Designing a minibinder against a Halolactibacillus flagellar protein

This site on a flagellar protein from Halolactibacillus mixes greasy helical surfaces with charged side chains and loops of exposed backbone. A binder must cover the hydrophobic groups while replacing the hydrogen bonds that polar groups lose when water is displaced.

Target sequence: MGIDINPLPKQAMLPSTRQIKEPLKPSQTFQSVLQQKKSVLTLTKHAQERMVERNIVLNQEKWQSIATQVEKAKQKGITDSLVLTNEAALVVSAKNQTVITMMDRQEASEKIFTNINGTIIID

Starting minibinder, with three helices: QHPPYFKFKGGKYRKQFEEFMDGFADFLTEEIKKSSGDKRRRLRMILRFGLRIERILSRIKTVSAKTLENIINNLLILIKNVLNDQ

The two are predicted to dock like this:
Amino acid sequence: MGIDINPLPKQAMLPSTRQIKEPLKPSQTFQSVLQQKKSVLTLTKHAQERMVERNIVLNQEKWQSIATQVEKAKQKGITDSLVLTNEAALVVSAKNQTVITMMDRQEASEKIFTNINGTIIID
Amino acid sequence: QHPPYFKFKGGKYRKQFEEFMDGFADFLTEEIKKSSGDKRRRLRMILRFGLRIERILSRIKTVSAKTLENIINNLLILIKNVLNDQ
Repeated sequence: MGIDINPLPKQAMLPSTRQIKEPLKPSQTFQSVLQQKKSVLTLTKHAQERMVERNIVLNQEKWQSIATQVEKAKQKGITDSLVLTNEAALVVSAKNQTVITMMDRQEASEKIFTNINGTIIID
Repeated sequence: QHPPYFKFKGGKYRKQFEEFMDGFADFLTEEIKKSSGDKRRRLRMILRFGLRIERILSRIKTVSAKTLENIINNLLILIKNVLNDQ
């Protein structure tokens, strides 16, 4: 269930909407969530850029499953894993618990993945 | 290790999403001012991404709470990765 980003950006958001809102601090709800000391799966700079460029949005359950399965892969001695979901393919260093890159499924169908010693499929 | 987890509380999830996105935009705007170089570029990228998604959603009359939660959590993953990549 990926979201296809349309060419219509939000035009009125940044310069014209900052009026009476509390400009000096984030909302309490946002800040409280951001301050949680929970670990997140590490994404390389490249993987973050790919996620944005390809409009990849994975549901919460898939992110949780990826993190769990990548940890299990590490325990099995896997160093580099291909993770396949309906929305995207991810190349993950299980050794470092880090997403190295990601791509949508159409792009993945054109790629040859090398140096992969584990595969994780998440529906 | 778990991804960030955000869930709406109660039935007014569209209002909560708007409030989250206002805080998201305000926070990133301030962080961009305090940053430079590659960190600043990445924060700007995330801000533009969130605003682009919000614009797309404004053209859709019915969006589930689950979809909005997924979007929020994906934005949080990106933000935390930039802030933790020190």

All structures and effects described here are model predictions, untested by experiment. Each round mutated the parent, the best binder so far, and its mutations were kept only if the variant outperformed that parent.

Round 1 combined Pro3Tyr, Tyr5Phe and Asp26Ala. In the binder's N-terminal loop, Pro3 had touched target Trp63 and Gln64, and Tyr5 target Gln60; Asp26 in helix 1 had paired with target Arg18. The modelled interface improved, making this the parent. In a shifted pose, Tyr3 met target Val40 and Trp63 and hydrogen-bonded to the Leu41 backbone, Phe5 kept its partner, and Ala26 reached target Leu24. Tyrosine's ring and hydroxyl may have suited this mixed surface, though its contribution was not isolated.

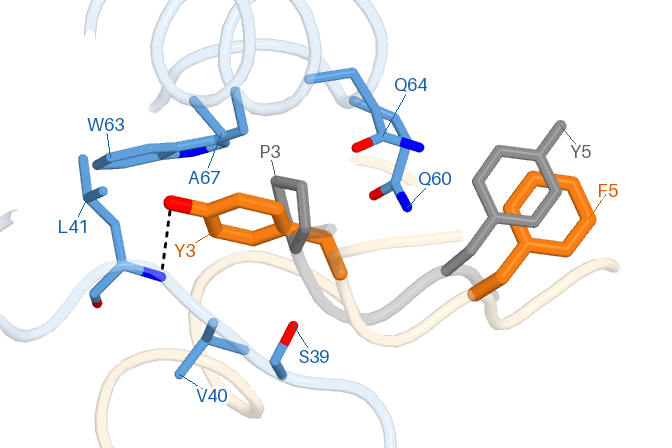
Pro3Tyr and Tyr5Phe near target Leu41, Gln60 and Trp63, with old side chains gray, new ones orange and target residues blue. Each close-up shows one of several predicted models, with close polar atoms joined by dashes; a bond that most other predictions lack is treated as absent in the text.

Round 2 tried Phe20Tyr, Arg52Tyr and Asn81Asp, one per helix. Phe20 had rested on target Phe30, Arg52 had hydrogen-bonded to target Val52 and Asn55, and Asn81 to the target's Leu43 backbone. The variant greatly underperformed in silico. No reliable pose emerged, so lost hydrogen bonds are only a possible explanation.

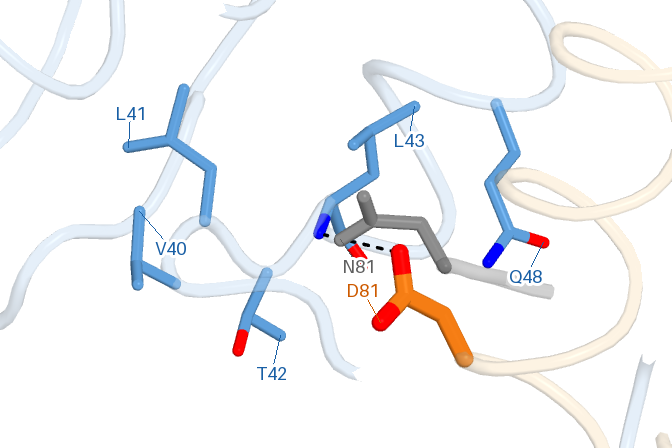
Asn81Asp near target Leu41, Leu43 and Gln48.

Round 3 brought His2Asn, Tyr3Trp and Asn74Leu. His2 had contacted target Gln64, Tyr3 had bonded to target Leu41, and Asn74 in helix 3 to target Trp63 and the Leu58 backbone. The set was predicted to be very harmful. The binder could not be placed with confidence, perhaps because leucine's side chain cannot hydrogen-bond and tryptophan lacks tyrosine's hydroxyl.

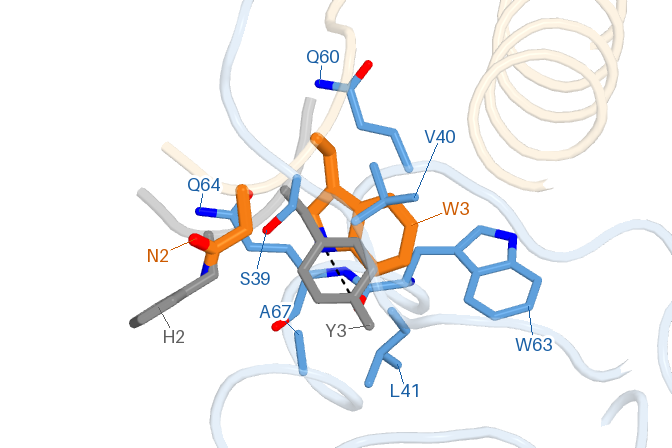
Tyr3Trp and His2Asn near target Val40, Trp63 and Gln64.

Round 4 paired Arg52Val with Leu78Phe. Arg52 had bonded to target Val52 and Asn55, while Leu78 in helix 3 lay against target Gln48 and Met51. The modelled interface deteriorated sharply, leaving no trustworthy pose. Lost arginine bonds or crowding by the new ring could have been responsible.

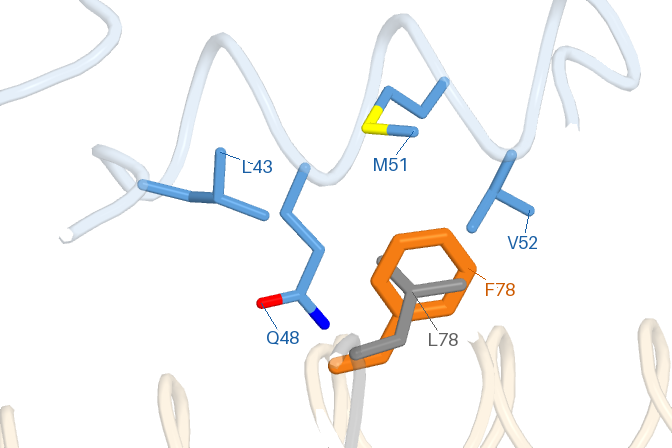
Leu78Phe near target Gln48 and Met51.

Round 5 altered helix 3 with Ile77Met, Lys80Arg and Asn81Phe. Ile77 had touched target Trp63; Lys80 had bonded to the target backbone at Leu34 and Gln36, and Asn81 at Leu43. The modelled interaction got weaker. Met77 added target Met51, but of those backbone bonds only the one to Gln36 survived, suggesting that extra packing did not repay the loss.

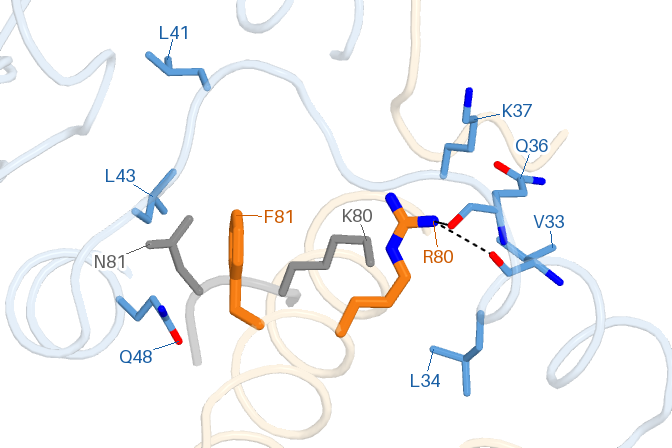
Asn81Phe and Lys80Arg near target Leu34, Gln36 and Leu43.

Round 6 introduced Pro4Asn and Asp38Ser. Pro4's backbone had bonded to target Gln60, and Asp38 in helix 2 had formed a salt bridge with target Lys45. This variant outperformed the parent in silico and replaced it. The binder backbone now bonded to target Lys38 through Asn4 and to target Gln64 through Gln1, while Ser38 only grazed target Lys45. Removing proline may have let the loop settle differently.

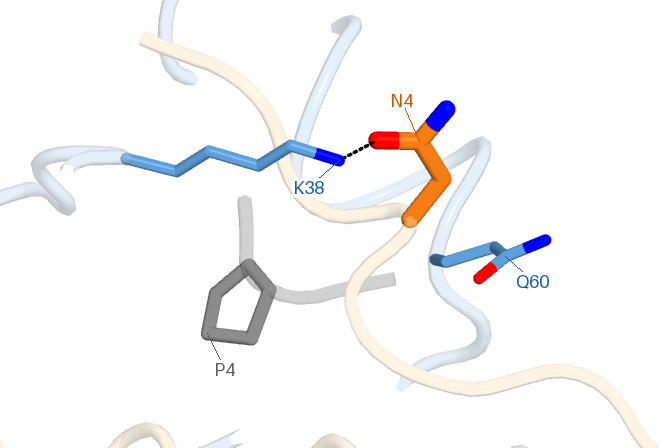
Pro4Asn near target Lys38 and Gln60, with the old binder laid onto the new pose.

Round 7 made Glu54Met and Arg55Gln in helix 2, neither in steady contact, and Ile71Val in helix 3, where isoleucine had brushed target Val57. Together they were predicted to be harmful. No new residue held a contact, so the cause is unclear, although a shifted pose put binder Arg41 near the similarly charged target Lys45.

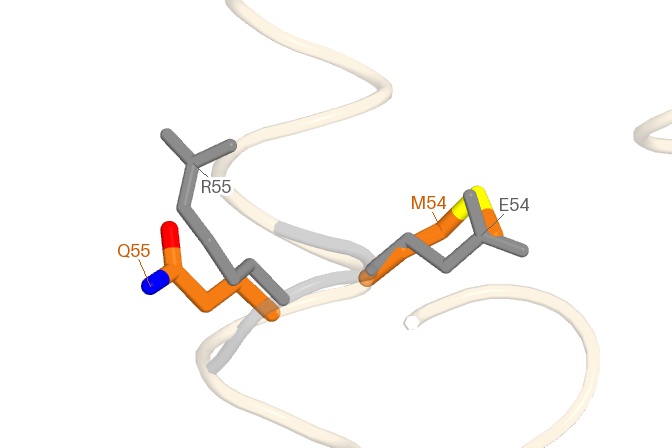
Arg55Gln and Glu54Met, with the old binder overlaid on the new pose and no target residue close enough to draw.

Round 8 tested Phe5His, Arg44Ala and Glu54Val. Of the old residues, only Phe5 had steady partners, target Gln36, Lys38 and Val40. The modelled interface deteriorated. His5 merely skimmed target Gln36 and Lys38, so a smaller, more polar ring may have anchored the loop less well.

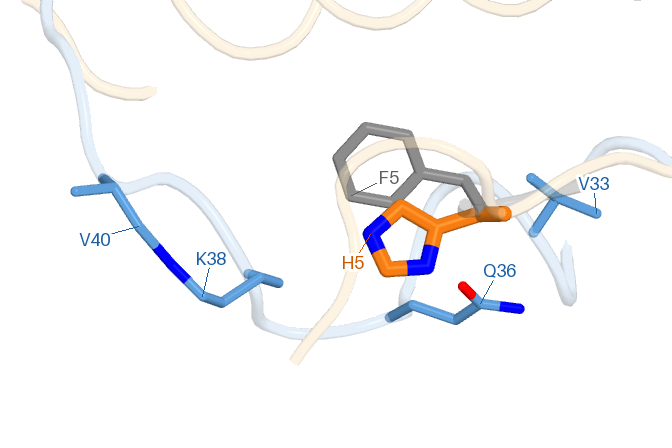
Phe5His near target Gln36, Lys38 and Val40.

Round 9 combined Asp22Lys, Ala26Lys and Asn81Asp. The first two positions had lightly touched target Arg18, Leu24 and Pro26, while Asn81 bonded to the target backbone at Leu41 and Leu43. The variant underperformed in silico. Neither lysine found a partner, and Asp81 lost the bond to target Leu41, plausibly because a carboxylate cannot donate a hydrogen bond.

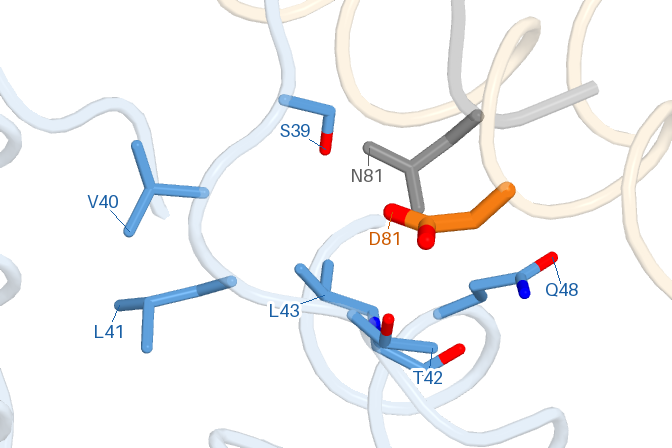
Asn81Asp near target Leu41, Thr42 and Leu43.

In round 10 came Phe27Ala, Arg42Glu and Leu78Val. Phe27 in helix 1 had covered target Pro26, Phe30 and Leu34; Arg42 in helix 2 had touched target Lys45, and Leu78 target Gln48 and Met51. The modelled interaction became much weaker. Ala27 retained only target Phe30, and Val78 kept its partners. Reduced hydrophobic burial probably outweighed Glu42's new salt bridge to target Lys45.

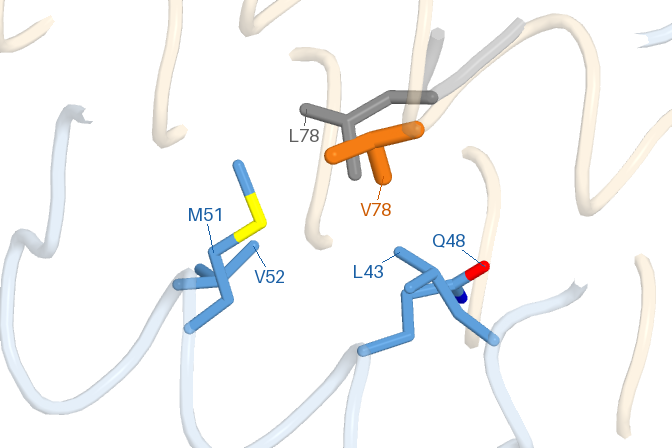
Leu78Val near target Gln48 and Met51.

Round 11 exchanged rings through Phe5Gln, Phe24Trp and Phe27Met. Phe5 had lain on target Lys38 and Val40, and the other two on the patch around target Phe30. The predicted effect was harmful. Trp24 kept its contact, but Gln5 had no steady partner and Met27 lost target Leu34, again suggesting poorer hydrophobic coverage.

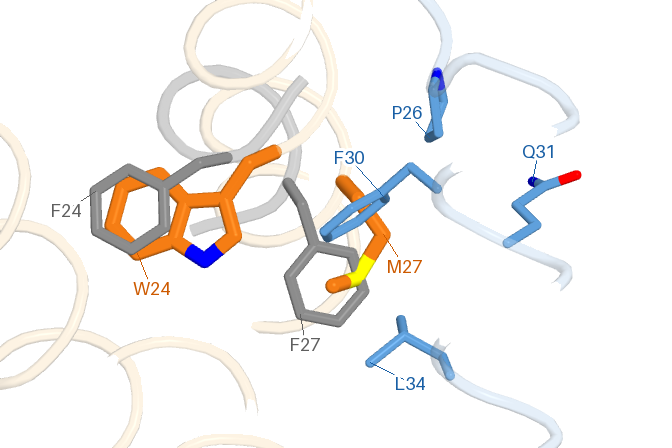
Phe27Met and Phe24Trp near target Pro26, Phe30 and Leu34.

Round 12 tried Tyr3Pro, Asn4Lys and Asn74Gln. Tyr3 had bonded to target Leu41 and touched Trp63, Asn4 had bonded to target Lys38, and Asn74 to target Leu58 and Trp63. The variant underperformed by a wide margin in silico. Gln74 preserved its bonds and added one to target Ile56, whereas Pro3 and Lys4 lost those partners, making the loop the likelier cause.

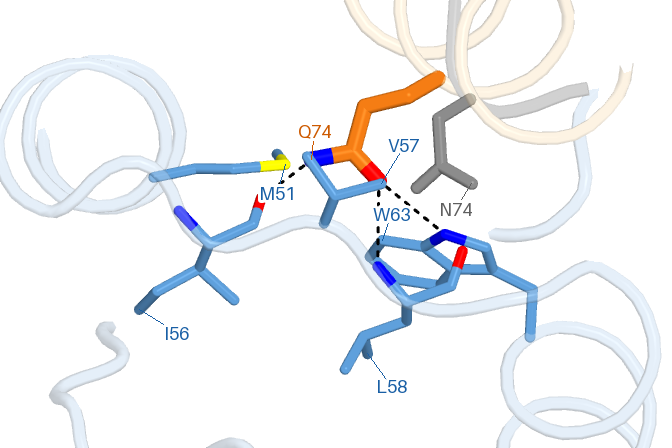
Asn74Gln near target Ile56, Leu58 and Trp63.

Round 13 made Gln1Asp, Ile53Leu and Asn81Gln. Gln1 had contacted target Ser39, Leu41, Gln64 and Ala67, Ile53 in helix 2 had no steady partner, and Asn81 had bonded to target Leu41 and Leu43. The modelled interaction got stronger, and all three were carried forward. Gln81 kept both backbone bonds and reached target Gln48, Leu53 grazed target Val57, and Asp1 and His2 bonded through their backbones to target Lys38 and Val40, respectively. Either the longer amide or the rearranged loop could explain the gain.

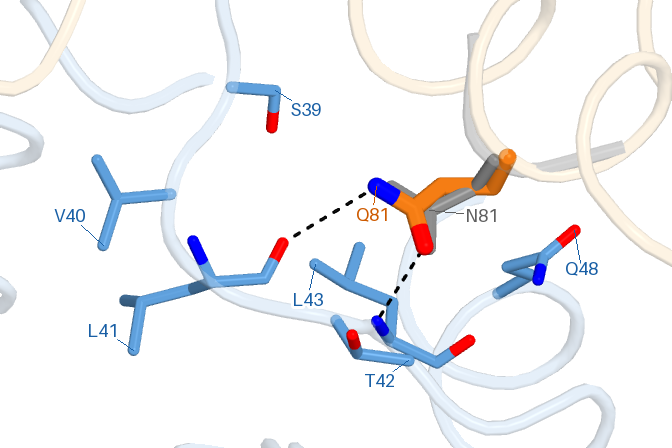
Asn81Gln near target Leu41, Leu43 and Gln48.

Round 14 introduced Phe49Leu, Ile77Gln and Asp85Glu. Phe49 in helix 2 had rested on target Val52 and Asn55, Ile77 on target Leu43 and Trp63, and Asp85 in the tail had brushed target Gln48. The modelled interface deteriorated greatly. Leu49 kept its partners, and Glu85 bonded to target Gln48. Gln77 bonded to target Trp63 but lost Leu43, suggesting that polarity suited this greasy spot poorly.

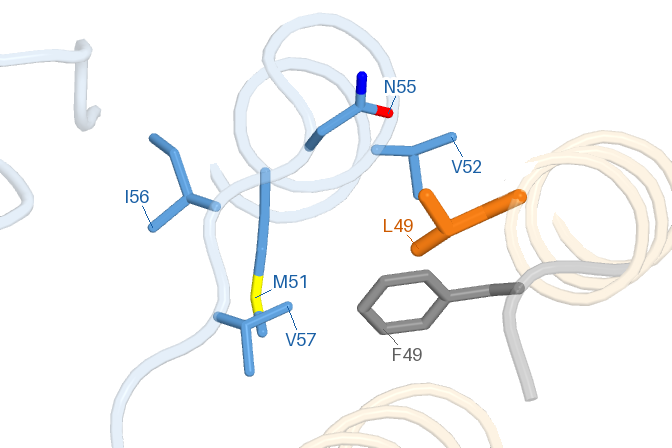
Phe49Leu near target Val52 and Asn55.

Round 15 tested Phe24Tyr, Arg48Lys and Glu69Arg. Phe24 had touched target Phe30, Arg48 in helix 2 had no steady contact, and Glu69 in helix 3 had bonded to target Gln60. The combination was predicted to be harmful. Tyr24 stayed on its partner, but Arg69 lost its bond and His2 left target Val40 as the pose moved; either loss may have mattered.

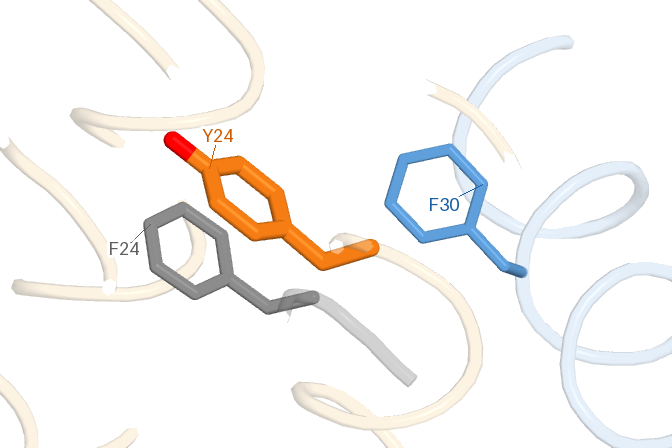
Phe24Tyr beside target Phe30.

Round 16 combined Gly23Ala, Phe24Tyr and Ile77Arg. Gly23 had skimmed target Pro26 and Phe30, Phe24 had met target Phe30, and Ile77 target Leu43 and Trp63. The modelled interaction got far weaker. Ala23 had no steady contact and Tyr24 only a faint one. Arg77 bonded to the target's Leu41 backbone, but placing charge against hydrophobic neighbours was probably costly.

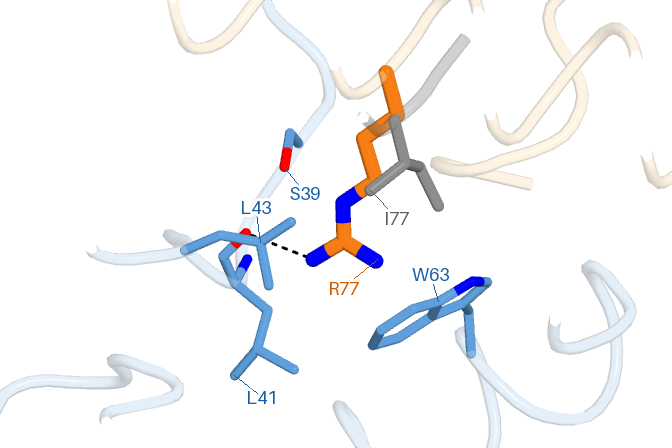
Ile77Arg near target Leu41, Leu43 and Trp63.

Round 17 paired Phe6Ile with Asn73Asp. Phe6 in the loop had touched target Val33, and Asn73 in helix 3 had grazed target Lys37 and Gln60. The variant underperformed heavily in silico. Both positions kept their partners, which leaves the result largely unexplained, although the pose shifted and binder His2 lost contacts.

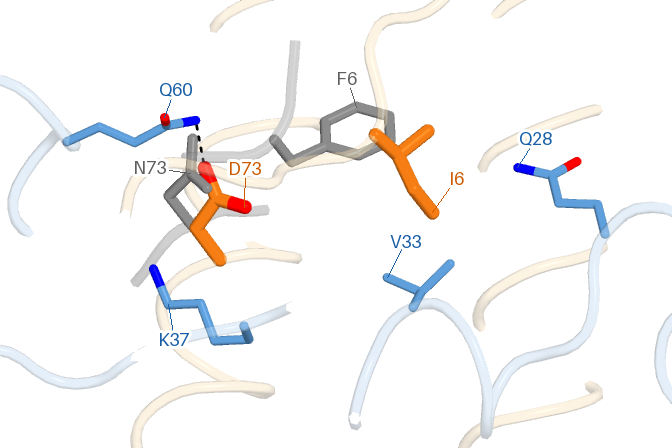
Asn73Asp and Phe6Ile near target Val33, Lys37 and Gln60.

The best design came from round 13, had a confidently predicted interface and far outperformed the start in silico. It carried Gln1Asp, Pro3Tyr, Pro4Asn, Tyr5Phe, Asp26Ala, Asp38Ser, Ile53Leu and Asn81Gln.

Final sequence: DHYNFFKFKGGKYRKQFEEFMDGFAAFLTEEIKKSSGSKRRRLRMILRFGLRLERILSRIKTVSAKTLENIINNLLILIKQVLNDQ

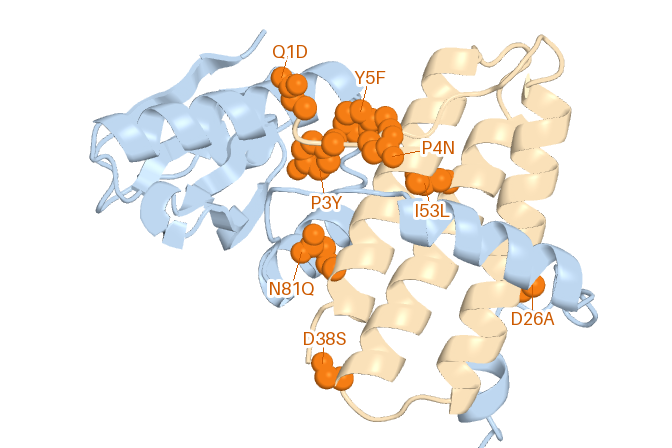
The final complex, with the target pale blue, the binder pale orange and side chains that differ from the start as orange spheres.

The predictions favor hydrophobic coverage bordered by hydrogen bonds to the target backbone, though grouped mutations make each preference an inference. For coverage, they favor binder phenylalanines at 20, 24 and 27 around target Phe30, Ile77 against target Leu43 and Trp63, and Leu78 against target Met51. For hydrogen bonds, they favor an amide at 81 facing target Leu41 and Leu43, Asn74 facing target Leu58 and Trp63, Lys80 facing target Leu34, and Arg52 facing target Val52 and Asn55. In the binder's loop, they favor Tyr3 and Phe5 near target Trp63, with His2 along target Val40. They disfavor polar or charged residues at binder position 77, aspartate or phenylalanine at 81, resizing Leu78, and giving up the hydrophobic rings at 5 and 27.